# Fitting a minibinder to a Tegunavirus tail fiber assembly protein

The site on this tail fiber assembly protein from Tegunavirus poses a mixed chemical problem. Loops present greasy leucines, prolines and a methionine, with tyrosines and backbone polar groups close by. A binder must cover the nonpolar surface without crowding it or stranding hydrogen-bonding groups.

Target: MKTKILKHIKGIKWSHNEDGGAYYKDVNGVDWYQQRNALPEGKIVVVVDSATNLVMVVIDSEPGKISLPVPLLCESVDVYQLECDMTTKKFESSYWNFENGQFVEVIKRNTPEENKTIQSQIIAECNTNIDILRDKVEYNLASDEDKKLLDIIKMYRIAVYDLDMANPTWPIKPF

Starting 75-residue binder: MRLSRRRRRELAKDLEKLADYVEKNGINDKAYEMLREIIKKYDILHEAARILISEGFDLDNMSAEDFIELLKKIA

In silico complex, binder last:
Amino acid sequence: MKTKILKHIKGIKWSHNEDGGAYYKDVNGVDWYQQRNALPEGKIVVVVDSATNLVMVVIDSEPGKISLPVPLLCESVDVYQLECDMTTKKFESSYWNFENGQFVEVIKRNTPEENKTIQSQIIAECNTNIDILRDKVEYNLASDEDKKLLDIIKMYRIAVYDLDMANPTWPIKPF
Amino acid sequence: MRLSRRRRRELAKDLEKLADYVEKNGINDKAYEMLREIIKKYDILHEAARILISEGFDLDNMSAEDFIELLKKIA
Repeated sequence: MKTKILKHIKGIKWSHNEDGGAYYKDVNGVDWYQQRNALPEGKIVVVVDSATNLVMVVIDSEPGKISLPVPLLCESVDVYQLECDMTTKKFESSYWNFENGQFVEVIKRNTPEENKTIQSQIIAECNTNIDILRDKVEYNLASDEDKKLLDIIKMYRIAVYDLDMANPTWPIKPF
Repeated sequence: MRLSRRRRRELAKDLEKLADYVEKNGINDKAYEMLREIIKKYDILHEAARILISEGFDLDNMSAEDFIELLKKIA
């Protein structure tokens, strides 16, 4: 995937509010709106968090529609105008960083601690359903479907319990 | 899912506190700092950015009501 940087506006920060509107300056103190208005149409424009390189906004062709998530979500952003094959649909399909002139797809994974929390929640829900179905069997109120579901949930609970919390593949919930 | 149900509930409580702050004090530098600290605490910058894209908030002229609505969407 080839990407060509046509314009780079670096280090845009919120400056002040005036008459109810927000104003922004880049690293050289140059007004954002002046630079936005000077951007050619017809080329993709991206807004990137300066600290994390997260691609925040992608606009296909209309620079005047760009709103900056500063200082709301981040302290500083970079704006690039690019010649590349990125589109709003492709952007929306994943999470992206823009690093060294390239889009890099970001995959966020749960930590083992977060996975242990998920595991405990699944097991607790299994236990509740097993208790109900077991009581139905004990009192001769269980259908054949209930008895099959009880076995299925027990097997599911074991599969979840045995998972490696560093890189789990969660089985499909049967209920 | 990036957050557990417990962490999601904690996020909602933190965002509610911020919404209450903004309702009483309006949008100011402290409100922005509080939001950025919440985003960092829960590692939700990707999610928050996607909400901004999908909801079309006017960040150049954001009212206190708009800010509070954004917080509700993030929660």

All structures and outcomes here are computed, with each change judged from a predicted interface rather than measured. Every variant makes replacements in the binder and is compared with the incumbent, the best design so far.

## 1. Positions 4 and 60

What happens when Ser4 to Tyr accompanies Asp60 to Gln, both in loops?

Result: The predicted effect is negative, and the starting design stays. Ser4 has no steady target contact, whereas Asp60 hydrogen-bonds to target Tyr24 and Tyr33. The variant cannot be placed reliably. Losing a charged hydrogen-bond acceptor may matter, but the replacements are not separated.

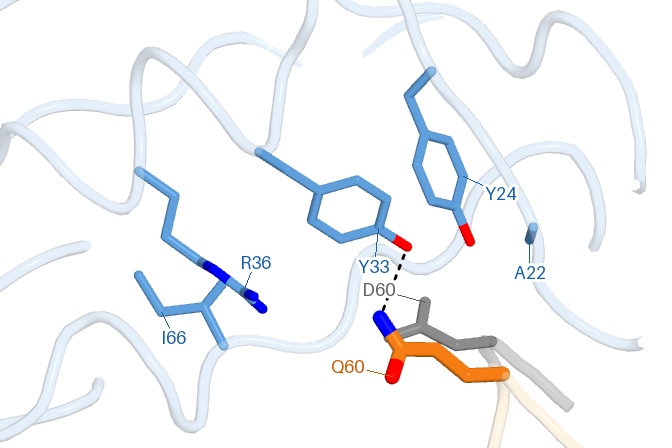
Asp60 to Gln near target Tyr24 and Tyr33, with the old side chain gray, the new one orange and target residues blue. Each close-up shows one of several predicted models, with close polar atoms joined by dashes; only those that persist from model to model count as bonds in the text.

## 2. Positions 47 and 60

How does Glu47 to Asp, in helix 3, fare with Asp60 to Glu?

Result: The modelled interface improves, and both replacements are kept. Glu47 has no lasting partner, but the shorter Asp hydrogen-bonds to target Tyr95. Glu60 trades the tyrosine hydrogen bonds for packing on target Tyr33, a backbone bond with target Ala22 and a salt bridge to the target's Arg36. Either change of reach could be responsible.

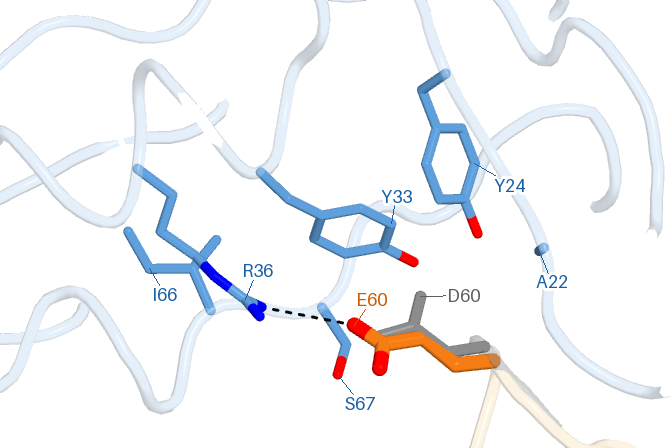
Asp60 to Glu among target Ala22, Tyr24, Tyr33 and Arg36.

## 3. Positions 29 and 59

What follows from Asp29 to Gln, in helix 2, plus Leu59 to Thr, in a loop?

Result: The pair is predicted to strengthen binding and is carried forward. Asp29 grazes target Trp14, while Gln finds no steady contact. Leu59 lies against target Ser67, Leu68 and Pro69; Thr instead hydrogen-bonds to Ser67 and the Leu68 backbone. A small hydroxyl-bearing residue plausibly suits this polar edge, although its contribution is not isolated.

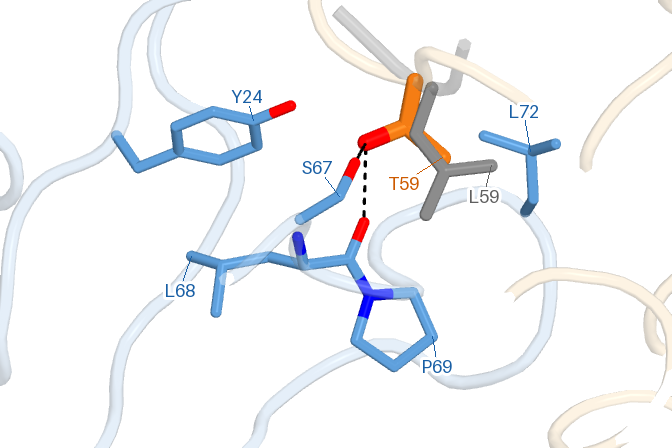
Leu59 to Thr beside target Ser67, Leu68 and Pro69.

## 4. Position 45

What does Leu45 to Phe do in helix 3?

Result: It is predicted to diminish binding sharply, so Leu stays. Both side chains touch target Asp49, Leu54, Met56 and Leu73, so the contacts alone offer no explanation. A rigid ring may be too bulky here.

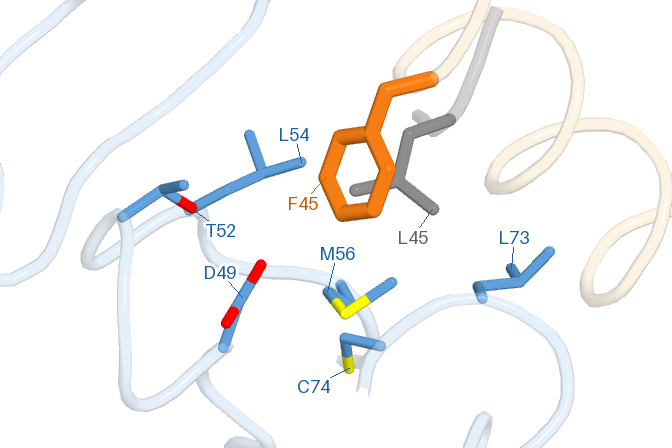
Leu45 to Phe against target Asp49, Leu54, Met56 and Leu73.

## 5. Positions 5 and 61

How do Arg5 to Asn, in helix 1, and Asn61 to Leu, in a loop, work together?

Result: The modelled interface deteriorates, and neither is kept. Asn5 loses arginine's salt bridge to target Glu125, along with its unfavorable closeness to target Lys173. Leu61 rests on target Gly20, which Asn only brushes. The binder also shifts, parting its Arg36 from target Glu75 and breaking its Arg50 bond to the target's Phe91 backbone. These losses may outweigh the new packing.

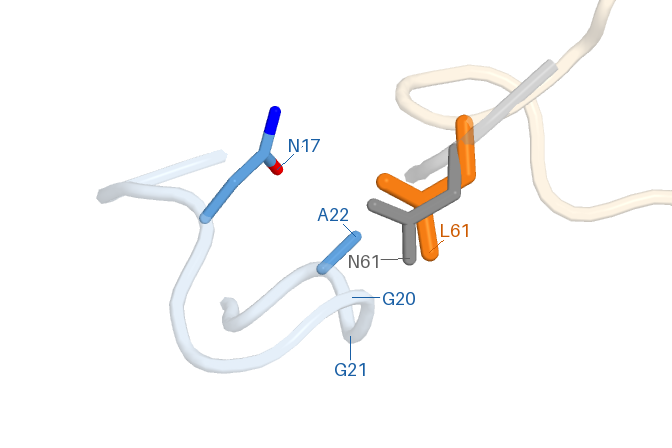
Asn61 to Leu near target Gly20 and Gly21, with the old binder laid onto the new pose.

## 6. Position 36

What is the effect of Arg36 to Thr in helix 2?

Result: The predicted effect is strongly negative, and Arg remains. It hydrogen-bonds to the target's Pro71 backbone, lies along Leu73, Cys74 and Glu75, and pairs with that glutamate's charge. Thr only skims target Pro71, Leu72 and Leu73, apparently too short to do arginine's jobs.

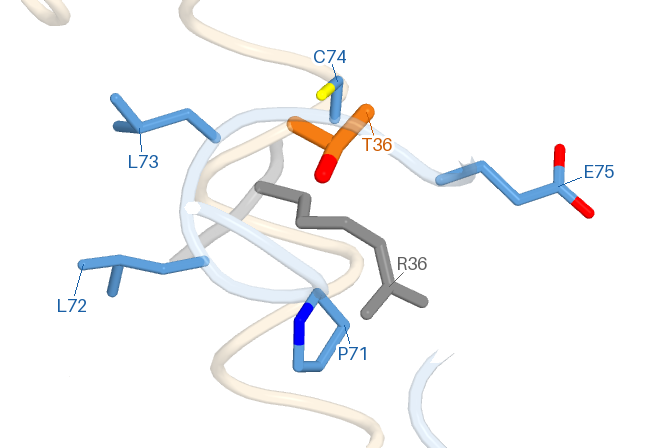
Arg36 to Thr beside the target stretch from Pro71 to Glu75.

## 7. Position 45

How does Leu45 to Ser compare?

Result: It is predicted to be harmless but no real gain, so the incumbent stands. Ser gives up leucine's packing, keeping only faint contact with target Leu54 and Met56, while binder Arg50 gains contact with target Phe91. Taken with the Phe variant, this suggests that excess bulk costs more here than empty space.

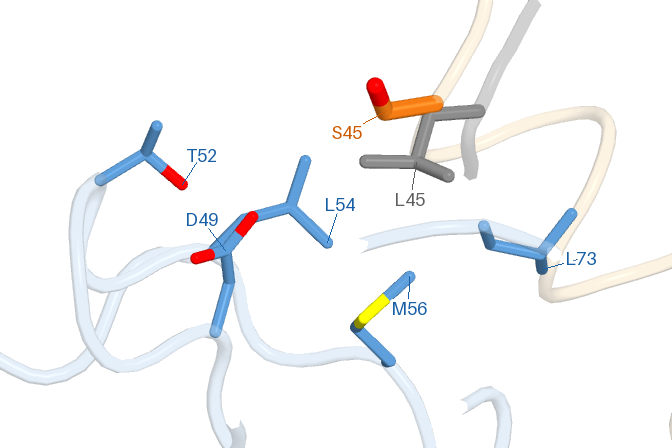
Leu45 to Ser near target Leu54, Met56 and Leu73.

## 8. Position 67

What does Phe67 to His bring to helix 4?

Result: The replacement is predicted to weaken binding greatly and is dropped. Phe presses on target Leu72, which the smaller, more polar His hardly reaches. Binder Thr59 also loses its bonds to target Ser67, and binder Arg36 its salt bridge. The phenyl ring probably both covers Leu72 and supports the surrounding interface.

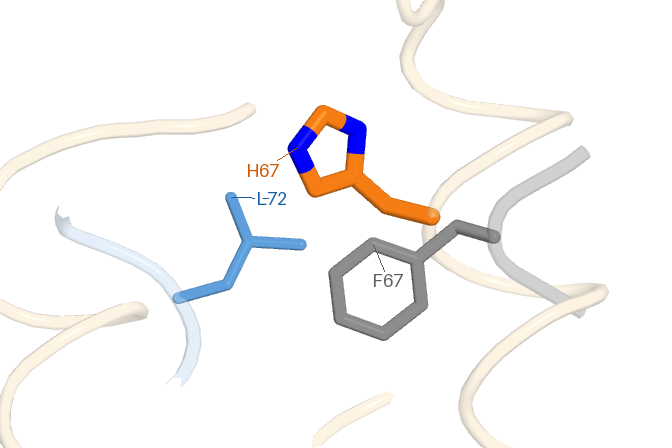
Phe67 to His next to target Leu72.

## 9. Positions 47 and 70

What happens with Asp47 to His plus Leu70 to Asn, the latter in helix 4?

Result: The pair is predicted to be very harmful and is discarded. In the incumbent, Asp47 bonds to target Tyr95 and Leu70 lightly touches target Leu72. The variant has no dependable binding position. Removing the acid or putting an amide among nonpolar neighbors could each explain this.

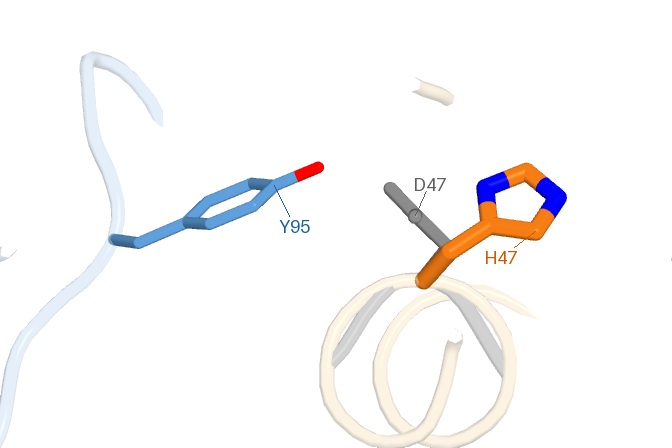
Asp47 to His near target Tyr95, with the variant laid onto the earlier design's pose.

## 10. Position 49

What comes of Ala49 to Asn in helix 3?

Result: This is predicted to boost binding, and Asn joins the incumbent. Ala touches only target Met56. Asn keeps that contact, reaches target Leu73 and hydrogen-bonds to the Met56 backbone. Satisfying a backbone group amid greasy side chains likely explains the gain, which comes even as the binder shifts and its Arg36 loses the salt bridge to target Glu75.

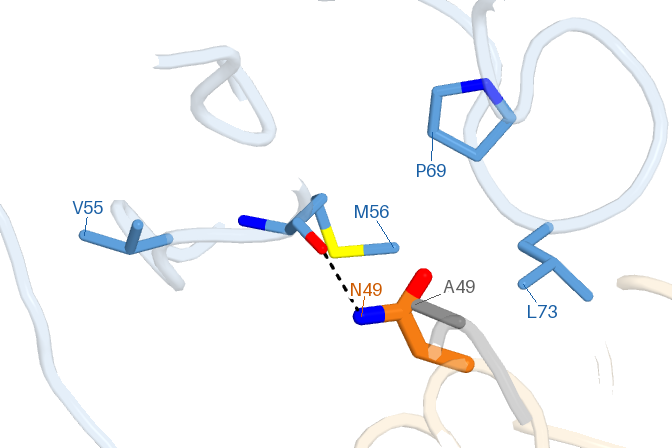
Ala49 to Asn beside target Met56 and Leu73.

## 11. Position 39

How does Ile39 to Tyr fare in helix 2?

Result: The modelled interface deteriorates markedly, so Ile stays. Tyr retains contact with target Leu73 and adds a hydrogen bond to the target's Leu72 backbone. However, binder Tyr32, Leu52 and Glu60 lose their respective contacts with target Trp14, Pro69 and Ala22. Accommodating the ring seems to disturb the wider fit.

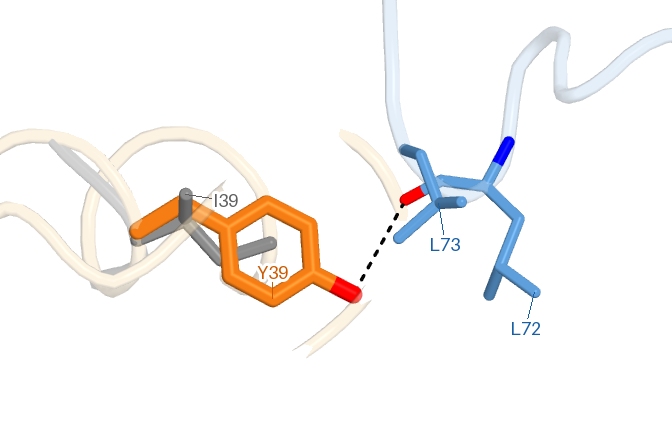
Ile39 to Tyr near target Leu72 and Leu73, with the old binder laid onto the new pose.

## 12. Positions 32 and 60

What follows from Tyr32 to Trp, in helix 2, together with Glu60 to Arg?

Result: The predicted effect is heavily negative, and the incumbent holds. Tyr32 covers target Trp14, Pro71 and Leu72, while Glu60 pairs with the target's Arg36. No trustworthy arrangement emerges for the variant. Charge reversal could cause repulsion, or the larger ring could crowd its neighbors.

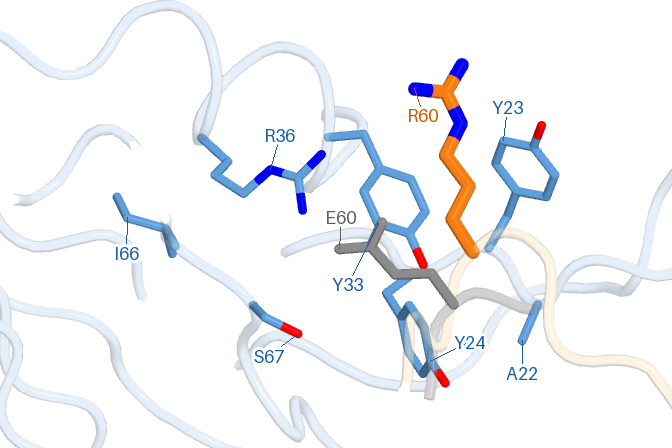
Glu60 to Arg near target Ala22, Tyr33 and Arg36.

## 13. Positions 29 and 49

What do Gln29 to Met and Asn49 to Leu do in combination?

Result: They are predicted to diminish binding and are not adopted. Met29 packs against target Trp14, which Gln now just grazes. Leu49 still touches target Met56 and Leu73, but its side chain cannot form asparagine's hydrogen bond. That loss is a plausible cause, though binder Tyr32, Ile39 and Leu45 also shed contacts.

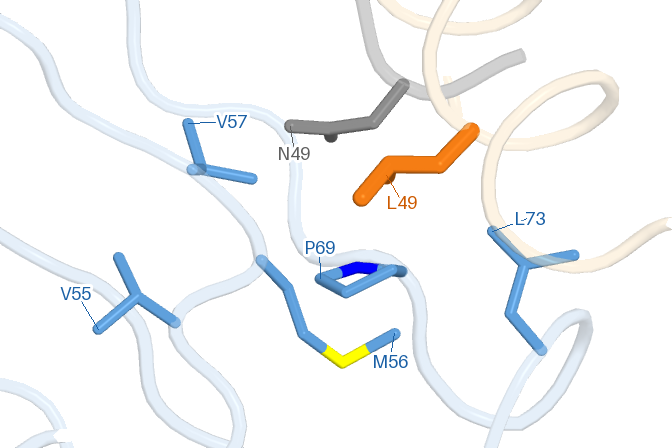
Asn49 to Leu beside target Met56 and Leu73.

## 14. Position 52

What is the effect of Leu52 to Val in helix 3?

Result: The change is predicted to be helpful and is retained. Leu contacts target Pro69 and Leu73, Val only the latter. Binder Thr59 now rests on that proline and binder Gln29 on target Trp14, while several other contacts lapse. The smaller side chain may let its neighbors settle better, but the contacts give no clear verdict.

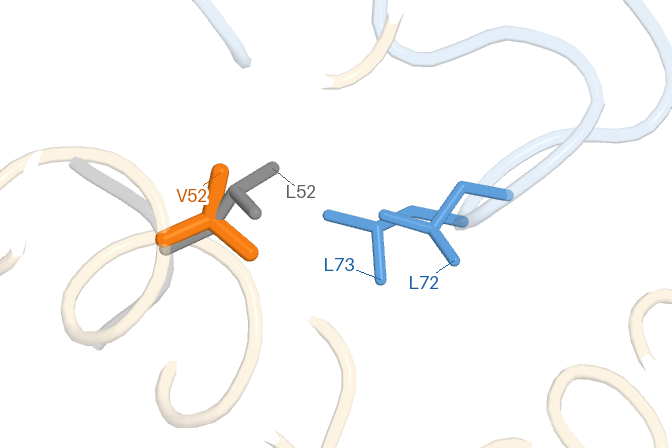
Leu52 to Val near target Leu72 and Leu73, with the old binder laid onto the new pose.

## 15. Positions 49 and 60

What happens when Asn49 to Ala and Glu60 to Asp restore two starting residues?

Result: The variant is predicted to weaken binding substantially, so Asn and Glu remain. Ala49 loses the bond to the target's Met56 backbone and the contact with Leu73. Glu60 by now bonds to the target's Leu68 backbone; Asp bonds to target Ala22 and Tyr24 instead. The binder shifts, and its His46 and Arg50 lose some packing. This fits the earlier benefit of Asn49 without isolating position 60.

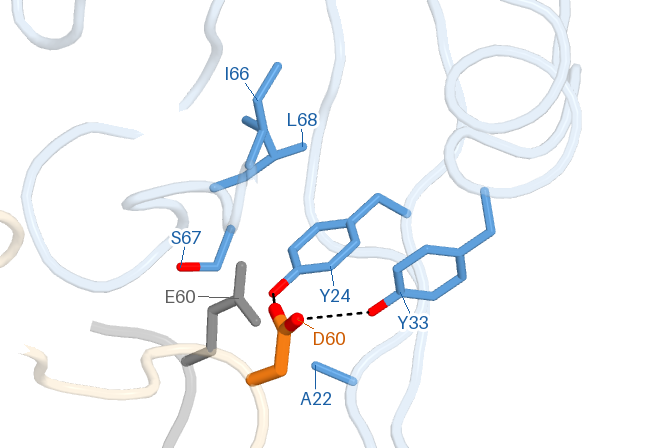
Glu60 to Asp among target Ala22, Tyr24, Ser67 and Leu68.

## 16. Position 29

How does Gln29 to Leu fare?

Result: The predicted effect is neutral, and Gln stays. Both residues lie against target Trp14, suggesting that this contact accepts either an amide or a hydrocarbon side chain.

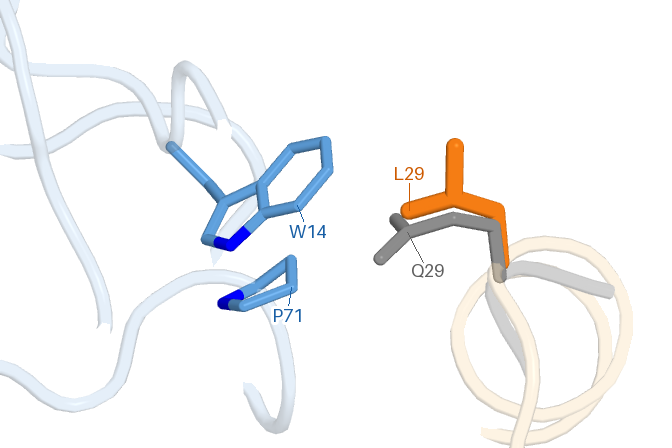
Gln29 to Leu near target Trp14 and Pro71.

## What this target wants

The best design is variant 14, carrying Asp29 to Gln, Glu47 to Asp, Ala49 to Asn, Leu52 to Val, Leu59 to Thr and Asp60 to Glu. Its modelled interface is confident and far better than the starting one.

Final binder: MRLSRRRRRELAKDLEKLADYVEKNGINQKAYEMLREIIKKYDILHDANRIVISEGFDTENMSAEDFIELLKKIA

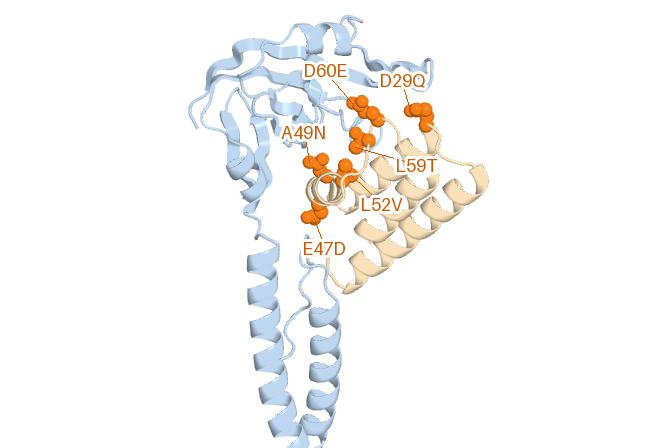
The whole final complex, with the target pale blue, the binder pale orange and side chains that differ from the start as orange spheres.

The predictions favor nonpolar cover for target Leu72 and Leu73. Binder Tyr32, Leu35, Met62, Phe67 and Leu70 surround the first, with Phe clearly preferred to His at 67. Beside the second, Val is preferred to Leu at binder position 52.

They also favor polar side chains that reach the target's backbone: binder Arg36 to target Pro71, and binder Asn49 to target Met56. Binder Thr59 and Glu60 bond to the target's Leu68 backbone, and binder Asp47 to target Tyr95, though these three are only tested in pairs. Binder His46 and Arg50 also pack around that tyrosine but are never varied.

Binder position 29 accepts Gln or Leu, and 45 accepts Leu or Ser. The predictions argue against aromatic bulk at 39 or 45, against shortening Arg36 and, less certainly, against giving up the acids at 47 and 60.